The starting design is a 71-residue minibinder that lays two helices against a largely helical target, the Nuclear-export cofactor Arc1-like N-terminal domain-containing protein from Proconiini.

Target sequence: MGDSFLTLLLSEIELCLNHRQGFLHVKDSNKENGNPGSLLTSVILQASGDQNGGEPLSVRQKAEFRQWIEYISIYGHLLQNTLSSQPVLKELNDVLSVKSFLTSSSYPTIIDAVFYGILHKIMSSITFQEKEQYVNLSRWFNTIQHDSIVRRSRNIVTFSKNALYT

Starting binder sequence: GKERRARRLLRFIRSETKVLRRKARQRNLSPRNRRRYRRLAREAEELGDETERFIRENIPELRRIDAEDAD

The predicted pose of the binder on its target:
């Protein structure tokens, strides 16, 4: 069985936060907690909302954030192989048909970065035909992967043969 | 709705926190993996505490949102 998917999810969240802000820079602003993990949780919630000039997240946005965490906690194990992944890929593609990012129409959040990291292996493994089938998911993944802070050392996944000639 | 899904997430996180603590106490575990499980267990516990606080502090608003979404 290996590690649970929650273990993978928490590891990816930690990597996204450490890459973006550096571990040492996060701890100084939340001294009442004093615990690095509690600080990490606070930074996740702040990073999701503060990109719009410091406006706090609405209760609806905070709930939607947790719905995505619940979703991937339940279904993320299906992303281990191409056949079992299809229902998850289809669901994500359908959601992304009406919004540019998973929790916002305007901005990527840490949810997009975390899902990108979790999806990288399966998106590297599916065929070009499957990438065309999941056109909204492919557009979204391609957008996120070109943020070098989010991508880190991961390979660029190719979505179009025409990109090789232009 | 959103209240029910958040409560399910909380239960899942609490269950996984216990699993991670148990894994951290295995006798045959390398020091590196023991530190990893301990760290992940602390992070899971904190995420659970934050999720519980979120639910507790926002029950009326979550119920209002769920009622609006049912319309």
């Amino acid at each position: 069985m290996g590690d649970s998917f929650l273990t993978l999810l928490l590891s990816e969240i930690e990597l996204c936060l450490n890459h973006r802000q550096g571990f040492l820079h996060v701890k100084d602003s939340n001294k009442e907690n004093g615990n690095p993990g509690s600080l990490l949780t606070s930074v996740i919630l702040q990073a999701s909302g503060d990109q719009n000039g410091g406006e706090p997240l609405s209760v609806r946005q905070k709930a939607e954030f947790r719905q995505w965490i619940e979703y991937i906690s339940i279904y993320g194990h299906l992303l281990q192989n191409t056949l079992s992944s299809q229902p998850v890929l289809k669901e994500l593609n359908d959601v992304l048909s009406v919004k540019s990012f998973l929790t916002s129409s305007s901005y990527p959040t840490i949810i997009d970065a975390v899902f990108y990291g979790i999806l990288h292996k399966i998106m590297s493994s599916i065929t070009f035909q499957e990438k065309e089938q999941y056109v909204n998911l492919s557009r979204w993944f391609n957008t996120i992967q070109h943020d070098s802070i989010v991508r880190r050392s991961r390979n660029i996944v190719t979505f179009s043969k025409n990109a090789l000639y232009t | 709705g959103k209240e029910r899904r958040a409560r399910r997430l909380l239960r899942f996180i609490r269950s996984e926190t216990k699993v991670l603590r148990r894994k951290a106490r295995q006798r045959n575990l390398s020091p590196r993996n023991r530190r990893r499980y301990r760290r992940l267990a602390r992070e899971a516990e904190e995420l659970g505490d934050e999720t519980e606080r979120f639910i507790r502090e926002n029950i009326p608003e979550l119920r209002r949102i769920d009622a609006e979404d049912a319309d």

Binder helix 1 runs past target A63, Q67, E70, S73 and L6. Helix 2 returns from target D3 and E14 toward V59 and R60. All structures and binding changes here are computed predictions, with nothing measured in a lab. Each round mutates the best design so far, called the template. Mutations always refer to binder residues.

## Round 1

Problem: Binder K2 lies against target A63 near R60 and hydrogen-bonds to Q67. Binder Y37 hydrogen-bonds to target D3, and N58 touches target V59. What do K2Q, Y37F and N58Q do to predicted affinity?

Solution: They lower it sharply, and the template stays. No reliable binding arrangement emerges. Phenylalanine lacks the hydroxyl that tyrosine offers target D3, a plausible cost, though any of the mutations could contribute.

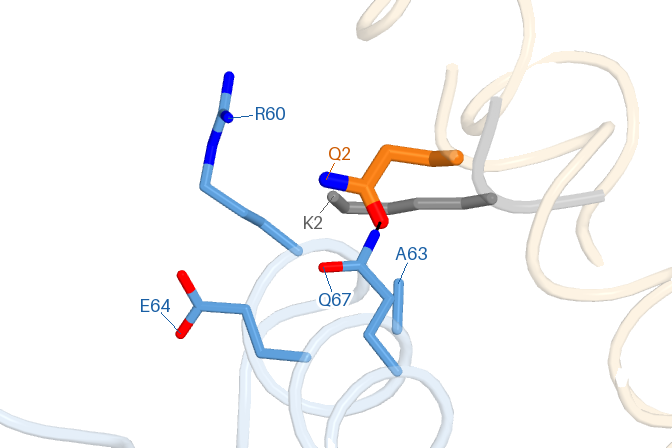
K2Q near target R60, A63, E64 and Q67, with the old side chain gray, the new one orange and the target's residues blue. Here and below, any dashes link polar atoms that lie close in one sampled model; the text follows the consensus of the predictions, so the two can differ.

## Round 2

Problem: Binder F12, on helix 1, rests against target L6 and S73. Does F12I favour predicted binding or disfavour it?

Solution: It favours it strongly and enters the template. I12 keeps those partners and adds target I74. Elsewhere, binder E16 and L20 reach target T7 as binder L40 leaves it, and binder E43 settles against target E14. A compact, branched side chain probably fits better than the ring, letting the helices reseat.

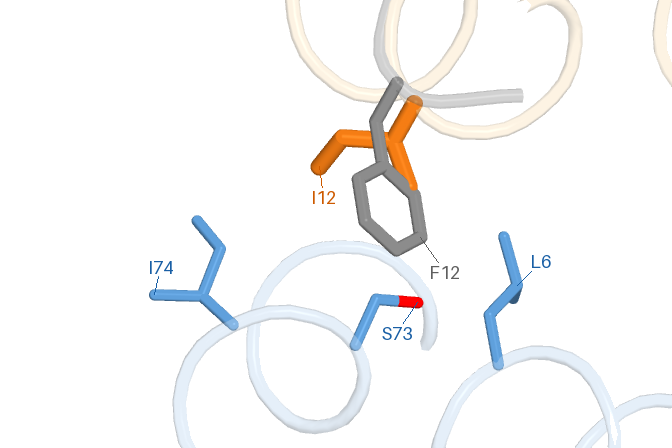
F12I with target L6, S73 and I74.

## Round 3

Problem: Binder R5 contacts target Q67 and forms a salt bridge with E70. Binder L9 nestles against target R66, I69 and E70, while R39 pairs with target E14. Is predicted binding better after R5E, L9I and R39M?

Solution: No, it is much worse, and the template stands. The binder cannot be placed with confidence. R5E puts a negative charge beside target E70 and R39M removes the charge facing target E14, so electrostatics is a likely cause, although L9I may also matter.

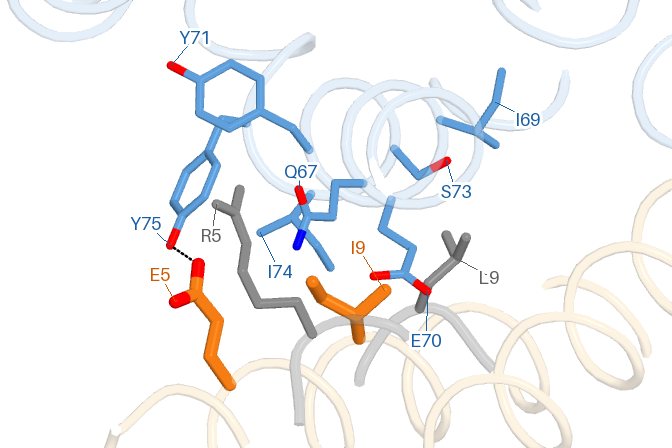
L9I and R5E near target Q67, I69, E70, S73 and I74.

## Round 4

Problem: Binder K2 touches target A63 and hydrogen-bonds to Q67, with its positive charge close to that of R60. What does K2F do to predicted affinity?

Solution: It leaves it about unchanged and is not adopted. The ring lies across target R60, A63, E64 and Q67, but the hydrogen bond goes, as does the salt bridge from binder E68 to target R60. Broader packing and reduced repulsion may just offset those losses.

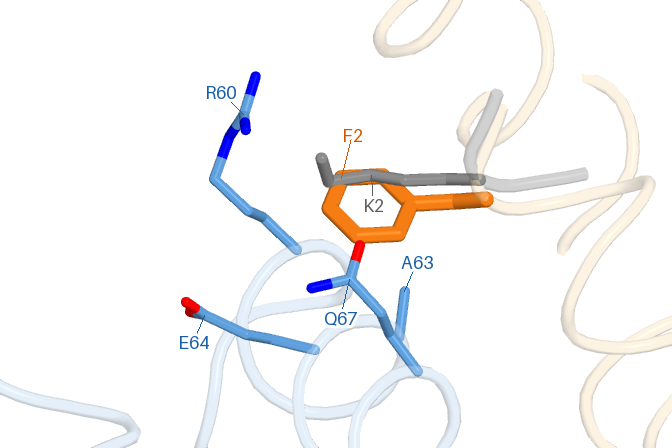
K2F with target R60, A63, E64 and Q67.

## Round 5

Problem: Binder E16 hydrogen-bonds to target S4 and T7 and leans on L6. Binder I65 covers target V59 and R60. Do E16Q and I65L favour or disfavour modelled binding?

Solution: They disfavour it, so neither is kept. Q16 retains only target L6, while L65 keeps the old partners. Binder K2 loses its bond to target Q67, and binder L62 leaves target V59. The missing hydrogen bonds may explain the decline, but the mutations' effects cannot be separated.

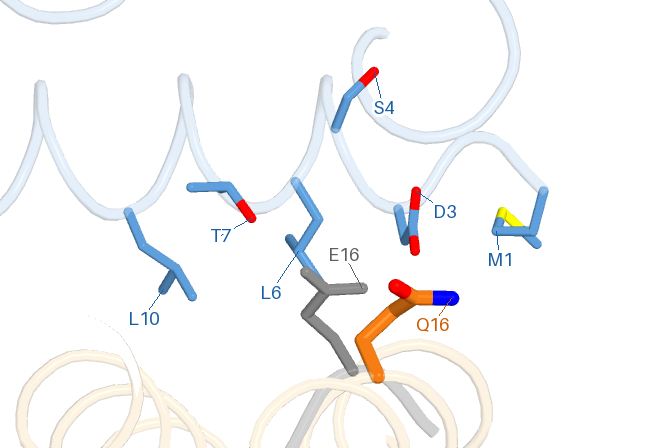
E16Q near target S4, L6 and T7.

## Round 6

Problem: Binder R8 forms a salt bridge with target E70 and brushes I74. Is binding expected to be better after R8M?

Solution: No, it is worse, and R8 stays. Methionine still touches target E70, but cannot pair with its charge and no longer meets I74. This lone mutation suggests that arginine's charge and reach are both useful here.

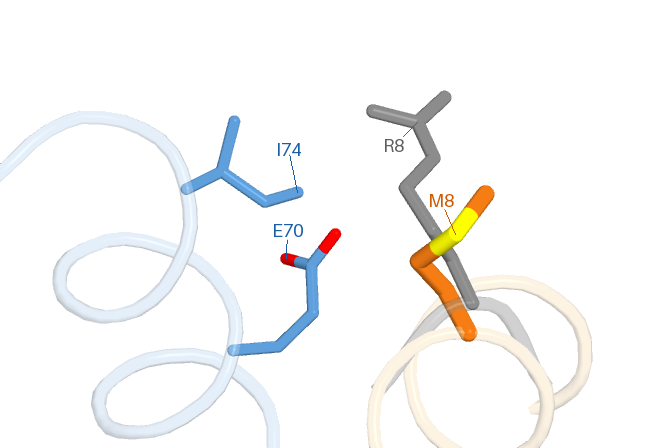
R8M with target E70 and I74.

## Round 7

Problem: Binder N28 sits in the loop, with no lasting target contact. On helix 2, E46 grazes target G37, and E50 grazes target I44 and R66. What do N28G, E46N and E50D do to predicted affinity?

Solution: They raise it, and all three join the template. D50 forms a salt bridge with target R66, while N46 only skims target G37, S38 and T41, and G28 stays clear. The shorter acid may position its charge better, though no mutation is tested alone.

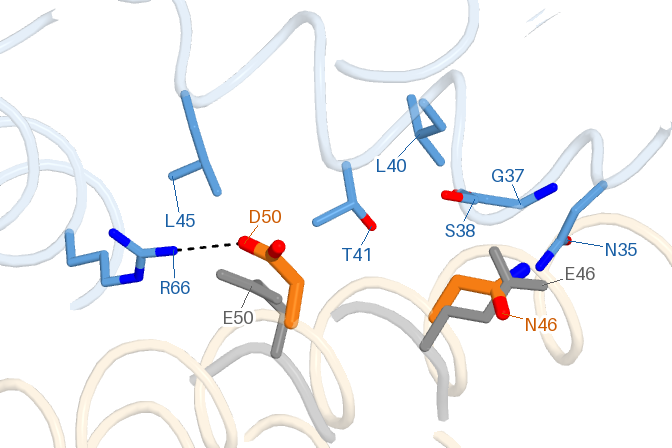
E50D and E46N near target G37, S38, T41 and R66.

## Round 8

Problem: Binder K23 pairs with target D3, and binder L40 sits against target L10 and S11. Do K23R and L40I favour predicted binding or disfavour it?

Solution: They disfavour it and are dropped. R23 keeps the salt bridge and adds a hydrogen bond to the backbone of target G2, while I40 touches only target L10. Isoleucine's branching near the backbone may fit less well, but the contacts do not clearly explain the loss.

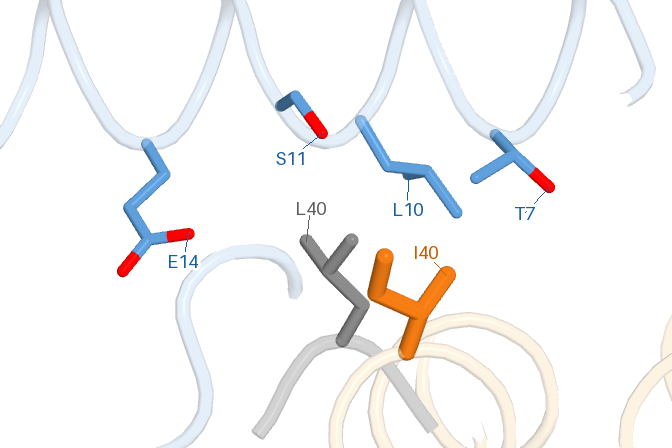
L40I with target T7, L10, S11 and E14.

## Round 9

Problem: Binder K23 makes a salt bridge to target D3, and binder R39 both lies against and pairs with target E14. Is modelled binding better after K23L and R39K?

Solution: No, it is far worse, and the template holds. L23 has no stable target partner. K39 preserves the salt bridge but not the packing. Both changes plausibly loosen the hold on the target's acidic N-terminal region.

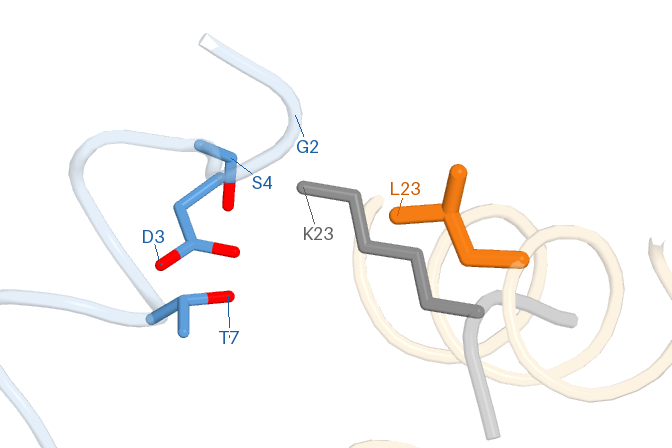
K23L near target G2, D3, S4 and T7.

## Round 10

Problem: Binder K2 rests on target A63 near R60, and binder R36 pairs with target D3. What do K2I and R36I do to expected affinity?

Solution: They lower it greatly and are discarded. I2 touches target A63 and Q67, whereas I36 loses steady contact. Since position 2 tolerated phenylalanine, the broken salt bridge to target D3 is the likelier cause, though unproven.

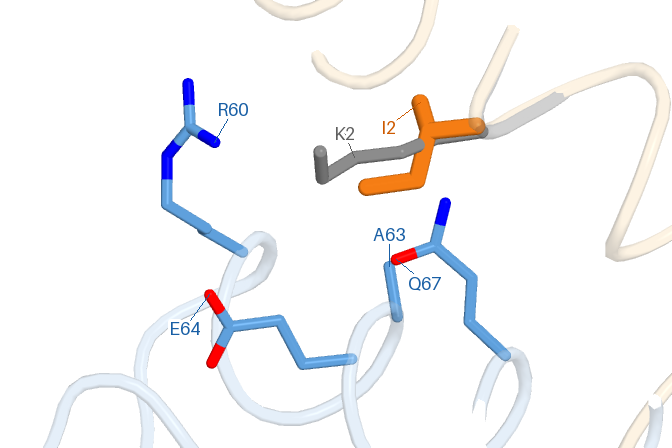
K2I with target R60, A63, E64 and Q67.

## Round 11

Problem: Binder K2 meets target A63. Binder N46 lightly touches target G37, S38 and T41, and T51 skims target R66. Do K2L, N46E and T51Q favour or disfavour predicted binding?

Solution: They disfavour it, leaving the template as it is. L2 keeps target A63, E46 remains peripheral and Q51 hydrogen-bonds to target R66. Binder L47 gains target L40, but binder F54 leaves target V59 and binder E68 loses its salt bridge to target R60. Those losses may outweigh the gains.

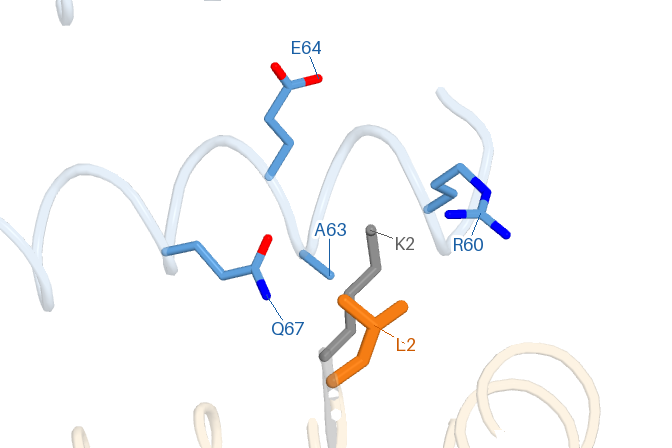
K2L with target R60, A63, E64 and Q67.

## Round 12

Problem: Binder K2 sits by target A63 and R60, and binder L9 is tucked against target R66, I69 and E70. Is predicted binding better after K2H and L9R?

Solution: No, it is much worse, and both are rejected. The model finds no dependable way to dock the binder. L9R seems the stronger suspect, since it brings a long, positive side chain up against nonpolar target I69 and positive R66.

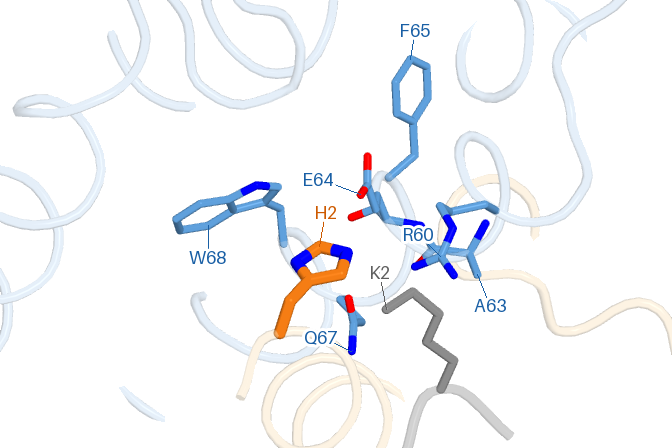
K2H laid onto the template's pose, near target R60, A63, E64 and Q67.

## Round 13

Problem: Binder Y37 hydrogen-bonds to target D3, and binder F54 spans target V59, K62, A63 and R66. What do Y37L and F54H do to predicted affinity?

Solution: They lower it steeply, so the template stays. L37 makes no lasting contact, and H54 keeps only target K62 and R66. Leucine cannot replace the hydrogen bond, and the smaller, more polar histidine probably suits nonpolar target V59 and A63 poorly.

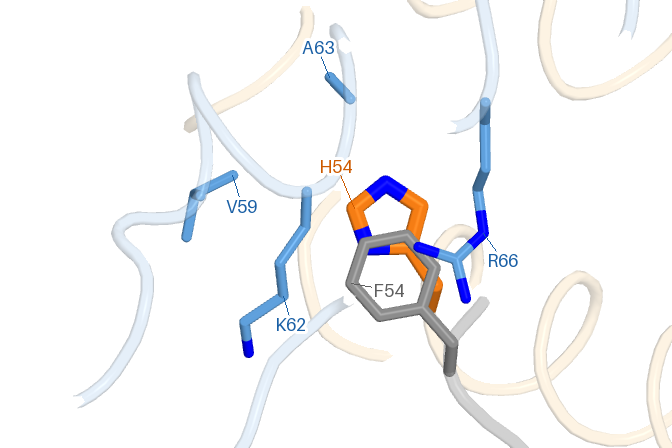
F54H with target V59, K62, A63 and R66.

## Round 14

Problem: Binder L9 contacts target R66, I69 and E70. Binder L40 meets target L10 and S11, and I65 covers target V59 and R60. Do L9F, L40M and I65V favour or disfavour computed binding?

Solution: They strongly disfavour it and are not kept. M40 adds target T7, but F9 loses target R66 and the shorter V65 loses target V59. All three remain hydrophobic, which suggests that size and shape matter at one or more of these positions.

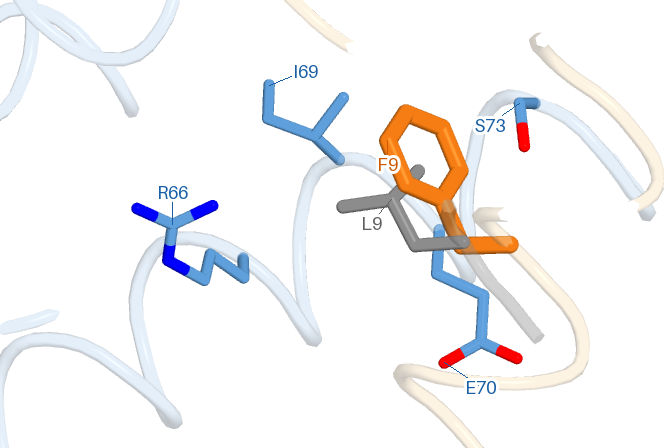
L9F with target R66, I69, E70 and S73.

## Round 15

Problem: Binder E16 hydrogen-bonds to target S4 and T7 and touches L6. Loop residue L29 has no regular target contact, while binder I65 rests on target V59 and R60. Is predicted binding better after E16D, L29V and I65S?

Solution: No, it is far worse, and the template is retained. The binder's placement becomes uncertain. Aspartate may be too short for glutamate's hydrogen bonds, and serine offers little nonpolar surface to target V59.

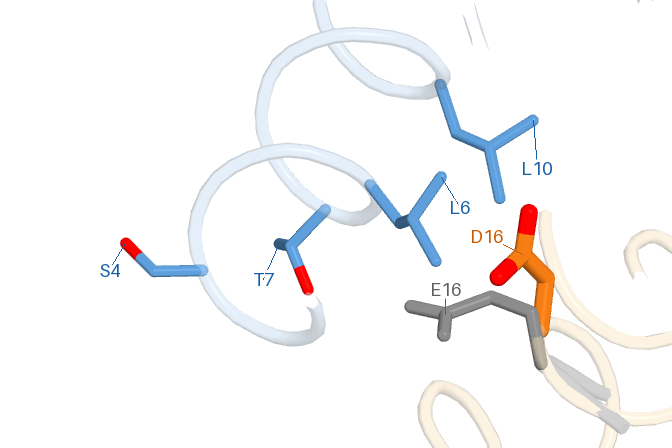
E16D near target S4, L6, T7 and L10.

## Round 16

Problem: Binder K2 lies on target A63 near R60, and binder D50 pairs with target R66. What do K2L and D50E do to modelled affinity?

Solution: They lower it markedly and are dropped. L2 touches target A63 and Q67, while E50 trades the salt bridge for contact with target I44 and L45. Binder R39, I65 and E68 also lose interactions with target E14, V59 and R60, respectively. This fits a preference for aspartate at position 50, although K2L may share responsibility.

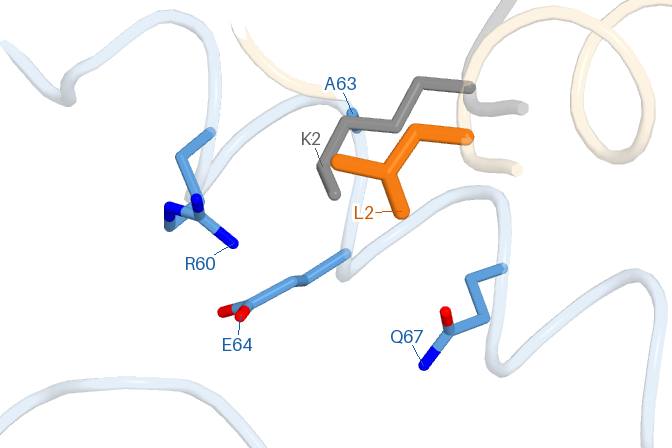
K2L with target R60, A63, E64 and Q67.

## Round 17

Problem: Binder S15 has no steady target partner. Binder E43 touches target L40 and E14, sharing the latter's negative charge. Do S15A and E43L favour predicted binding or disfavour it?

Solution: They favour it, and both enter the template. L43 lies against target L10 and E14, while A15 stays off the interface and binder E16 loses its bond to target S4. Replacing repulsion with hydrophobic packing probably helps, and alanine may also stabilise helix 1.

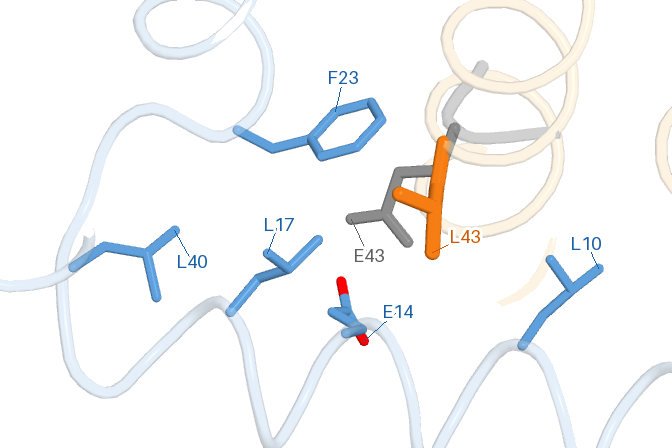
E43L near target L10, E14, L17 and L40.

## Round 18

Problem: Binder L47, on helix 2, rests against target I13. Is binding predicted to be better after L47R?

Solution: No, it is much worse, and L47 stays. This mutation alone leaves the model without a trustworthy complex. Arginine probably forces a bulky, charged group into a hydrophobic patch.

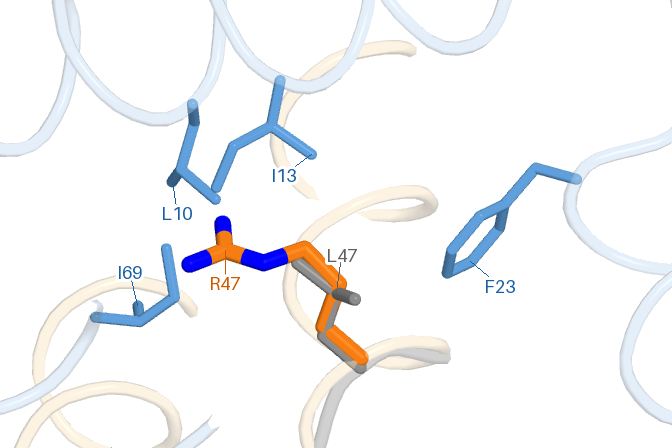
L47R laid onto the template's pose, near target L10, I13, F23 and I69.

## Round 19

Problem: Binder I12 contacts target L6, S73 and I74. Binder E16 touches target L6 and hydrogen-bonds to T7, while T51 grazes target R66. What do I12Q, E16Q and T51Y do to predicted affinity?

Solution: They lower it sharply, and none is kept. Q12 only skims target L6 and S73, and binder K2, R8 and L9 also lose contacts. Yet Q16 hydrogen-bonds to target S4 and T7, Y51 bonds to the backbone of target R66, and binder K23 regains target D3. These polar gains apparently cannot make up for poorer packing along helix 1.

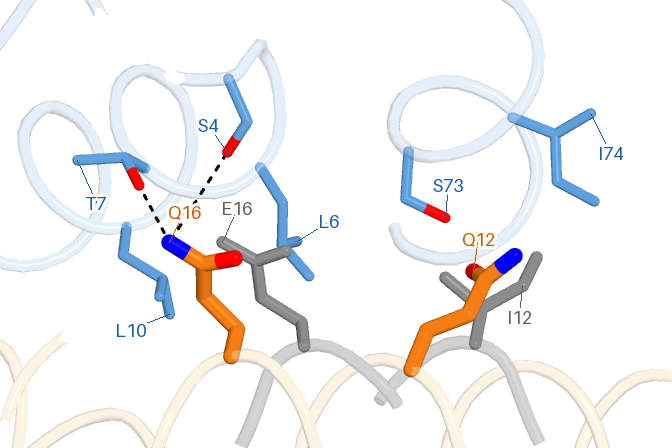
E16Q and I12Q with target S4, L6, T7, L10, S73 and I74.

## The resulting design

The best design comes from round 17 and carries F12I, S15A, N28G, E43L, E46N and E50D. It is predicted to bind far better than the start, with a confidently modelled interface.

Final binder sequence: GKERRARRLLRIIRAETKVLRRKARQRGLSPRNRRRYRRLARLAENLGDDTERFIRENIPELRRIDAEDAD

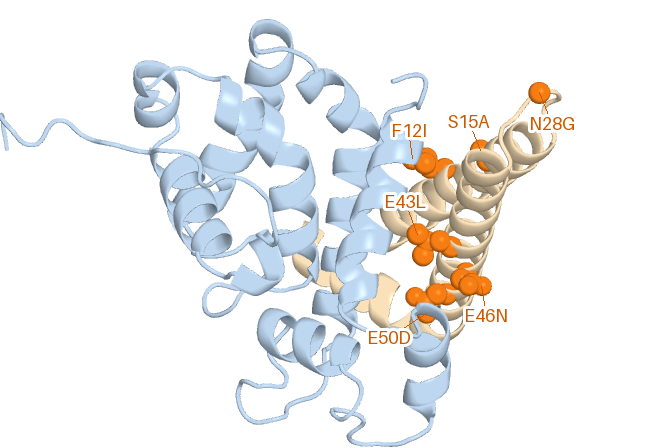
The final complex, with the target pale blue, the binder pale orange and side chains that differ from the start as orange spheres.

## What the target wants

The predictions favour well-fitted hydrophobic side chains at the centre. Lone mutations support binder I12 over phenylalanine against target L6, S73 and I74, and binder L47 over arginine against target I13. Combined mutations suggest leucine at binder 9 for target I69, leucine at 40 and 43 for target L10, and F54 and I65 for target V59.

Around this core, the predictions favour complementary polar groups: binder R8 for target E70, R36 and Y37 for target D3, R39 for target E14, E16 for target T7, and D50 for target R66. Only R8 is tested alone. Binder E68 and D69 also pair with target R60, while position 2 accepts lysine or phenylalanine about equally.

The modelled results argue against putting charged or polar side chains in the hydrophobic core, placing acids beside target E14 or E70, and trading established packing or salt bridges for an extra hydrogen bond.